The target was an HPt domain-containing protein from Nitrospinota, and its sequence may represent a single domain of that protein. The site was a mostly helical surface of mixed charged and nonpolar residues, adjoined by the N-terminal loop. The binder was a nanobody (VHH), numbered sequentially along its chain rather than by an antibody scheme.

Target sequence: MTSLPPTYDEAVALANCDGDDELFREIVEIYLEDSPTIVKNLKQAVMDSDAANIEKFAHALKGASGNICAEPVCDLAQMIERMGRKNELSEVRDVYRKLVKEFIRLKDSLDIMMMRASDLDDQVQ

Starting nanobody: QVQLQESGGGLVQAGGSLRLSCAASGSILDLNLMGWYRQAPGKQREFVAISIEDDIYIAGSVKGRFTISRDNAKNTVYLQMNSLEPEDTAVYYCNVNDIFNRYWGQGTQVTVSA

Here is the predicted structure of the unmutated complex.
């Protein structure tokens, strides 16, 4: 038993897919393929103090993370989105670092879930 | 590309200690996860301990007995395992994970005899 909140709510995410495991794994695969680039672009926007792109990329990450019920990342992305929208960037670097830590933790959890599904498929070899 | 070299496994009696190490070489992002997972026969690979900068996460089943640390100058992560019990018997895998990539070591066997 870990002492941390879960990085995503798998039960709710699967229920949103009407219990379709294959559809859920496809959504996760897309998230894992696309989200690192969003995080990279958000980093650049934060380093450049580019409020418009901060809002844009934080919004994209919020939407993608919401699709898999990844509330910790989603909530931090929303905070950064509001900072970009308001052009109030004084704390954005600190919140961005928290976001990246949570994103890596989420990616770790999703990678493991996808690996376990693949291991089950490969056991028939 | 990142290579991981694990060491420190072996056979130990219950109550004993082992220290695992994993040296990473190649292109590693500054902000990354380094850590340890384990897999006992017939079971799923499970989280043991990970480090992201100063943030450390340890599985409840080993909290207080295992400690993770990093030496960033050597790109090396350590797992100090104290008060070992037979249920700790598993293959222990080193892991490096960043926003783009995930790398696994080949695993090192830890066997704890009664």
């Amino acid at each position: 038993m870990t002492s941390l909140p879960p990085t995503y709510d798998e039960a709710v995410a699967l229920a949103n897919c009407d219990g379709d495991d294959e559809l859920f794994r496809e959504i996760v695969e897309i998230y894992l393929e696309d989200s690192p680039t969003i995080v990279k672009n958000l980093k650049q926007a934060v380093m450049d103090s580019d409020a418009a792109n901060i809002e844009k990329f934080a919004h994209a990450l919020k939407g993608a993370s919401g699709n898999i019920c990844a509330e910790p990342v989603c909530d931090l992305a929303q905070m950064i989105e509001r900072m970009g929208r308001k052009n109030e960037l004084s704390e954005v670097r600190d919140v961005y670092r928290k976001l990246v830590k949570e994103f890596i933790r989420l990616k770790d959890s999703l990678d493991i879930m996808m690996m376990r599904a693949s291991d089950l498929d490969d056991q028939v070899q | 590309q990142v290579q991981l070299q694990e060491s420190g496994g072996g056979l130990v009696q219950a109550g004993g200690s082992l220290r695992l190490s994993c040296a990473a070489s190649g292109s590693i992002l500054d902000l990354n996860l380094m850590g340890w997972y384990r897999q006992a026969p017939g079971k799923q690979r499970e989280f043991v301990a990970i480090s992201i900068e100063d943030d450390i996460y340890i599985a409840g089943s080993v909290k207080g007995r295992f400690t993770i640390s990093r030496d960033n100058a050597k790109n090396t992560v350590y797992l100090q395992m104290n008060s070992l019990e037979p249920e700790d018997t598993a293959v222990y895998y080193c892991n490096v994970n960043d926003i783009f990539n995930r790398y696994w070591g080949q695993g090192t066997q830890v066997t704890v005899s009664a």

All structures were predicted, and the effects on binding were computed from them, not measured. Each step mutated the best nanobody so far, termed the parent, and was compared with it.

The first step, E53Y in CDR2, gave a poorer predicted binder. Glu53 had formed salt bridges with the target's Arg97 and Lys101, whereas tyrosine only rested against Lys101. An uncharged ring probably could not replace a carboxylate beside these basic residues, and the starting design remained the parent.

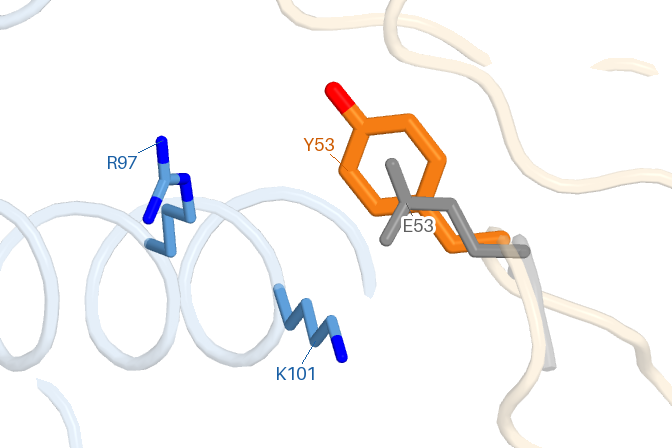
E53Y beside target Arg97 and Lys101, with the old side chain in gray, the new one in orange and target residues in blue. Here and below, any dashes link polar atoms that lie close in one sampled model; the text follows the consensus of the predictions, so the two can differ.

F100W in CDR3 left predicted affinity essentially unchanged. Phe100 lay against the target's Pro36 and Lys40, and tryptophan kept these contacts while also reaching Thr37. The larger ring fitted without evident benefit and was not adopted.

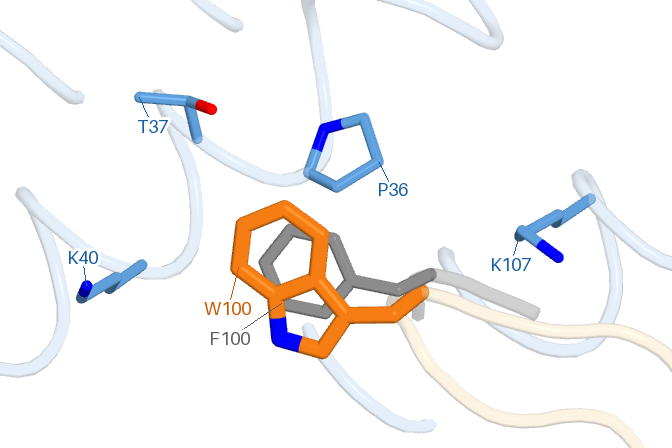
F100W with target Pro36, Thr37, Lys40 and Lys107.

D98Q, also in CDR3, was predicted to strengthen binding. Asp98 had made a backbone hydrogen bond to target Lys107, while glutamine only grazed that residue and Ile104. Nearby, the nanobody's Ile99 exchanged target Phe103 for Pro36 and Val100, and its Phe100 gained Thr37. The benefit may therefore have come from a resettling of the loop. This variant became the parent.

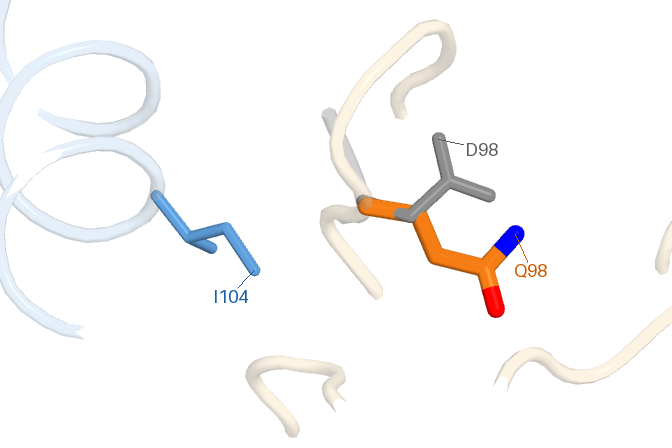
D98Q with target Ile104.

With F100A, predicted affinity decreased. The phenyl ring had covered the target's Pro36, Thr37 and Lys40, but alanine made only glancing contact with the area. A methyl group was presumably too small to bury this surface, so Phe100 stayed.

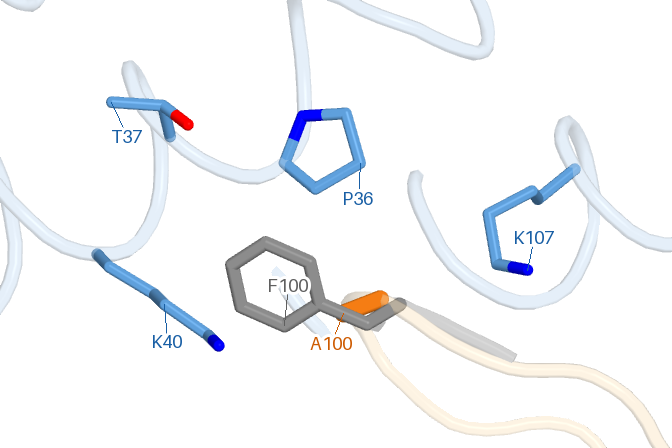
F100A with target Pro36, Thr37, Lys40 and Lys107.

The CDR1 pair D30Y and L33I scored far below the parent. Asp30 had formed a salt bridge with target Arg97, and Leu33 had sat against Ile104 and Asp108. The variant could not be placed reliably on the target, leaving its contacts unknown. Either the lost charge or the branching close to the backbone at position 33 could have been responsible, and both were discarded.

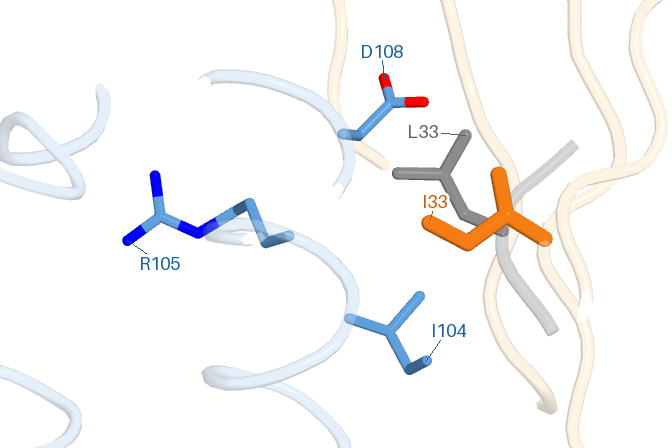
L33I with target Ile104, Arg105 and Asp108.

Combining L31F in CDR1 with D55Y in CDR2 produced a much poorer predicted binder. In the parent, Leu31 touched the target's Val100 and Lys101, and Asp55 paired with the charge of Lys101. No dependable binding geometry emerged for the variant. Crowding by the rings and removal of the acid were both plausible causes, and the parent was retained.

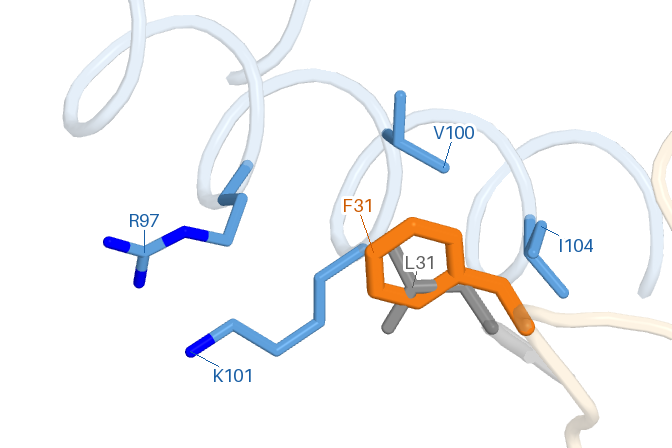
L31F with target Arg97, Val100, Lys101 and Ile104.

I99V and N101G in CDR3 together increased predicted affinity. Valine kept the contacts of Ile99 with the target's Pro36, Val39 and Ile104, and traded Val100 for Phe103. Asn101 had scarcely reached target Lys107, whereas glycine made a backbone hydrogen bond to it, as Gln98 now did too. A smaller, more flexible loop may have presented its backbone better to the lysine, although neither mutation was tested alone. Both were carried forward.

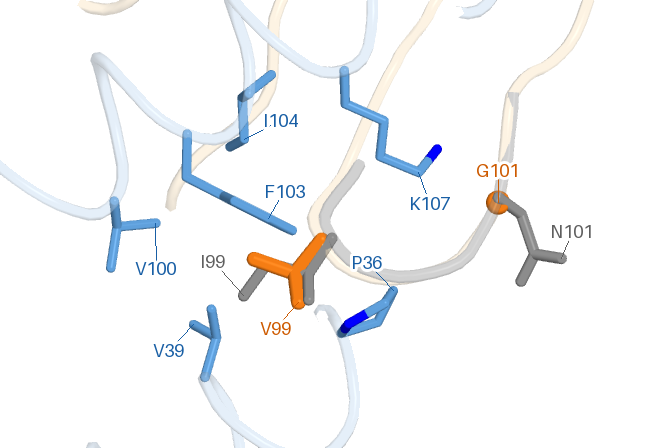
I99V and N101G with target Pro36, Val39, Val100, Phe103, Ile104 and Lys107.

F100M was predicted to weaken binding. Methionine still touched target Pro36 but lost the contact that phenylalanine made with Lys40, and hydrogen bonds gained elsewhere did not compensate. Taken with the alanine and tryptophan variants, this suggested that the site preferred a broad aromatic face. The parent was kept.

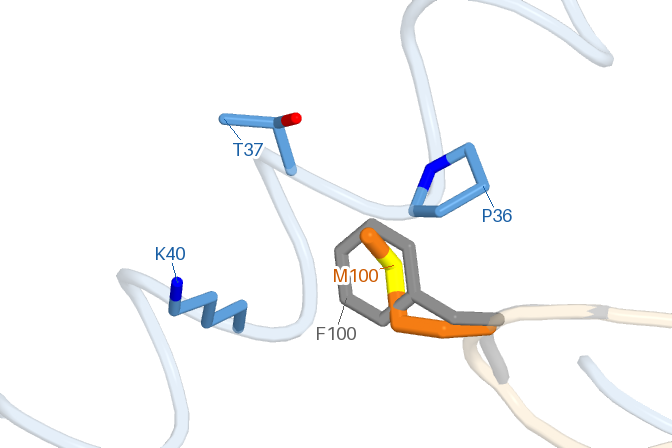
F100M with target Pro36, Thr37 and Lys40.

Predicted affinity fell sharply with E53R, which was rejected. The salt bridges from Glu53 to the target's Arg97 and Lys101 were no longer possible, and the modelled placement of the nanobody became unreliable. Tyrosine had only removed the negative charge, while arginine reversed it, so repulsion probably explained the larger penalty.

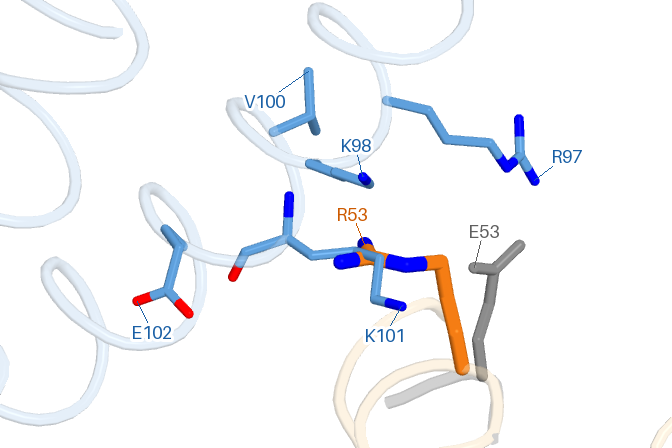
E53R, superposed on the parent's pose, with target Arg97, Lys98, Val100, Lys101 and Glu102.

A variant carrying L29D and L31I in CDR1 and I56E in CDR2 scored above the parent. Position 31 stayed on the target's Arg97 and Val100 but shifted from Lys101 to nonpolar Ile104. Positions 29 and 56 made no consistent contact before or after. Elsewhere, the nanobody's Ile52 gained target Arg105 and the Ile58 backbone bonded to Ser3, while Glu53 lost its salt bridge to Lys101. Better nonpolar packing or added negative charge near a basic surface could have helped, but the effects were not separable. All three mutations entered the parent.

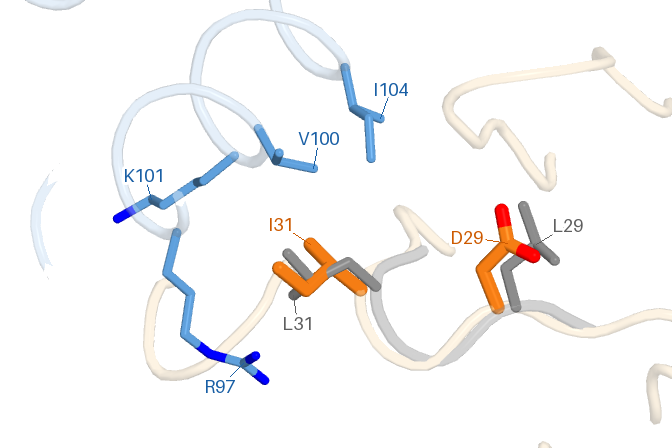
L31I and L29D with target Arg97, Val100, Lys101 and Ile104.

E53Q, D55Q and I58T, all in CDR2, were predicted to weaken binding greatly and were dropped. Glu53 and Asp55 had paired with the target's Arg97 and Lys101, respectively, and Ile58 had bonded to Ser3 through its backbone. The variant had no trustworthy modelled pose. Neutralizing both acids was a likely cause, in keeping with the earlier results at position 53, though a role for Thr58 was not excluded.

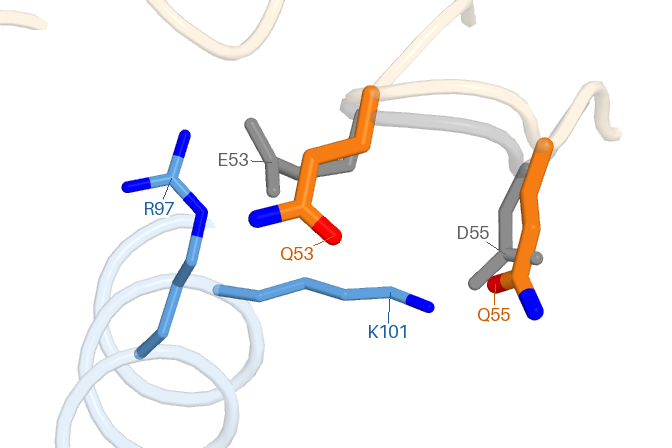
E53Q and D55Q, superposed on the parent's pose, with target Arg97 and Lys101.

The step combining I50A and I52P in CDR2 with G101N in CDR3 yielded a far poorer predicted binder. Alanine lost the contact of Ile50 with target Leu4. Ile52 had spanned the target's Lys101, Ile104 and Arg105, but proline only brushed Lys101. Asparagine gave up the backbone bond from Gly101 to target Lys107. The combined loss of packing and hydrogen bonding probably outweighed the contacts gained elsewhere, and the parent stood.

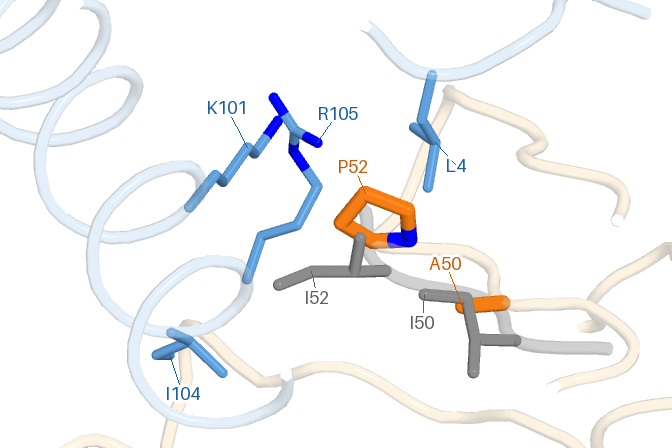
I52P and I50A with target Leu4, Lys101, Ile104 and Arg105.

With D30E, I52T and R102Y, one in each CDR, predicted affinity decreased steeply. Glu30 did not maintain the salt bridge from Asp30 to target Arg97, despite carrying the same charge. The smaller, polar Thr52 lost the packing of isoleucine, and Tyr102 touched target Asp111 without the salt bridge that arginine had made. Any of these losses could have contributed, and none of the mutations was kept.

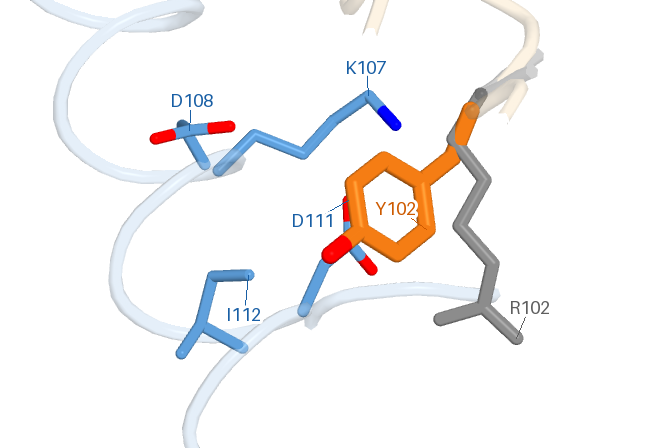
R102Y with target Lys107, Asp108, Asp111 and Ile112.

I31L, Q98D and V99I, which restored starting residues, scored below the parent. Leu31 lost contact with target Ile104, and Asp98 retained the backbone bond to Lys107. Ile99 also bonded to that lysine, but touched target Val100 in place of Phe103 and Ile104. The nanobody's Asp30 lost its salt bridge as well. Poorer coverage of Ile104 was one possible explanation, and the reversions were not adopted.

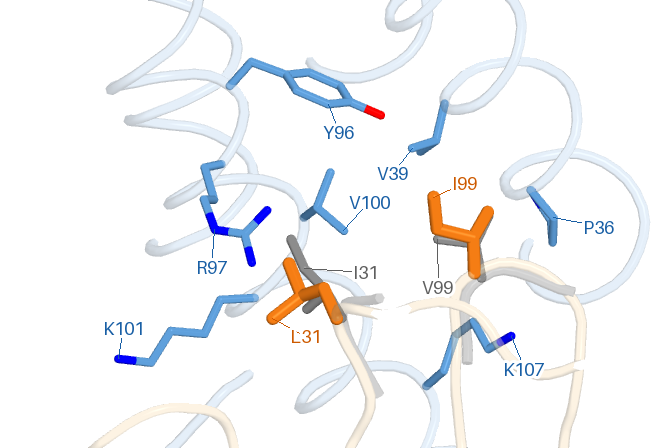
V99I and I31L with target Pro36, Val39, Tyr96, Arg97, Val100, Lys101 and Lys107.

R102H in CDR3 scored about level with the parent. Histidine remained against target Asp111 and replaced the arginine's salt bridge with hydrogen bonds to Asp108 and Asp111. Hydrogen bonding apparently could substitute for charge pairing here, but with no clear gain Arg102 was retained.

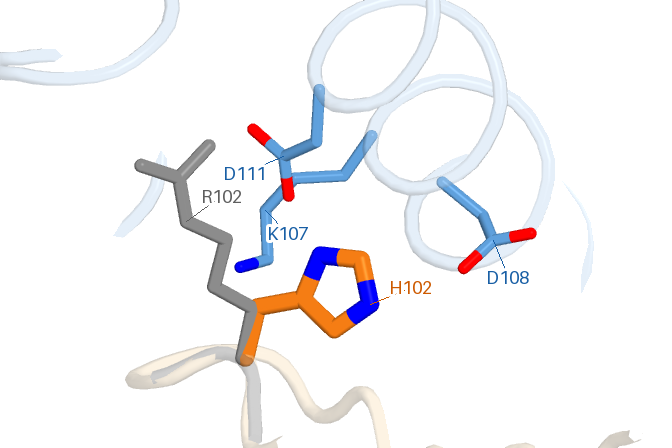
R102H with target Lys107, Asp108 and Asp111.

I58L in CDR2, with G101V and R102K in CDR3, lowered predicted affinity. Leu58 preserved the backbone bond to target Ser3, and Lys102 preserved the salt bridge to Asp111. Val101 lost the bond that glycine had made to target Lys107, and the nanobody's Tyr57 lost contact with Arg105. Valine may have restricted the loop backbone, although its effect was not isolated. The parent was unchanged.

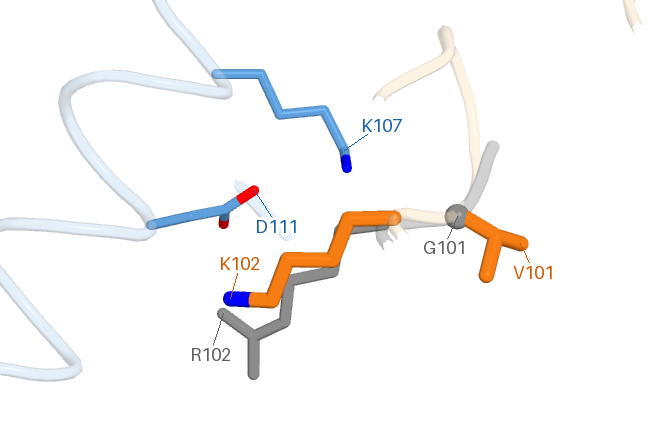
R102K and G101V with target Lys107 and Asp111.

The best design overall carried L29D, L31I, I56E, D98Q, I99V and N101G. It was a far better predicted binder than the starting nanobody, and its interface was modelled with confidence.

Final nanobody: QVQLQESGGGLVQAGGSLRLSCAASGSIDDINLMGWYRQAPGKQREFVAISIEDDEYIAGSVKGRFTISRDNAKNTVYLQMNSLEPEDTAVYYCNVNQVFGRYWGQGTQVTVSA

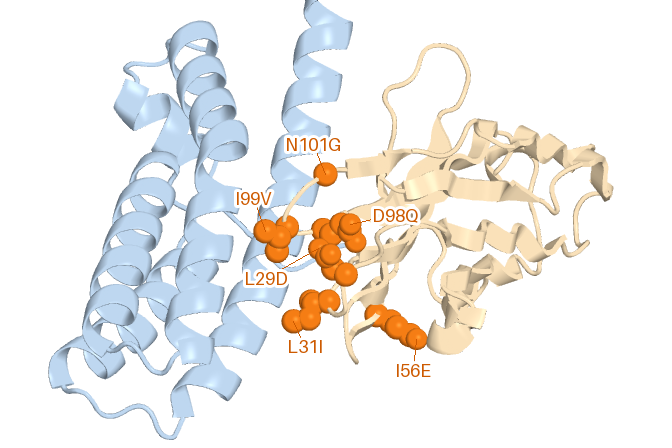
The final complex, with the target in pale blue, the nanobody in pale orange and side chains differing from the start as orange spheres.

Overall, the predictions favored acidic nanobody residues facing the target's Arg97 and Lys101, most clearly Glu53, supported by Asp30 and Asp55. They favored aliphatic side chains around target Ile104, supplied by Ile31, Leu33, Ile52 and Val99, and an aromatic residue at nanobody position 100 over target Pro36 and Lys40. In CDR3, the preferred combination included Gln98 and Gly101, whose backbones bonded to target Lys107, with arginine or histidine at position 102 facing Asp111. At the edges, the nanobody's Phe47, Ile50 and Tyr57 covered target Leu4, while framework Tyr37, Arg45 and Trp104 met the patch formed by Ile112 and Met115; of these, only Ile50 was varied.

The predictions argued most directly against removing or reversing the charge at nanobody position 53 and against losing the ring at position 100. Variants that removed the acids at 30 or 55, shrank Ile52 or replaced Gly101 also fared worse, although each carried other mutations that may have shared the cost.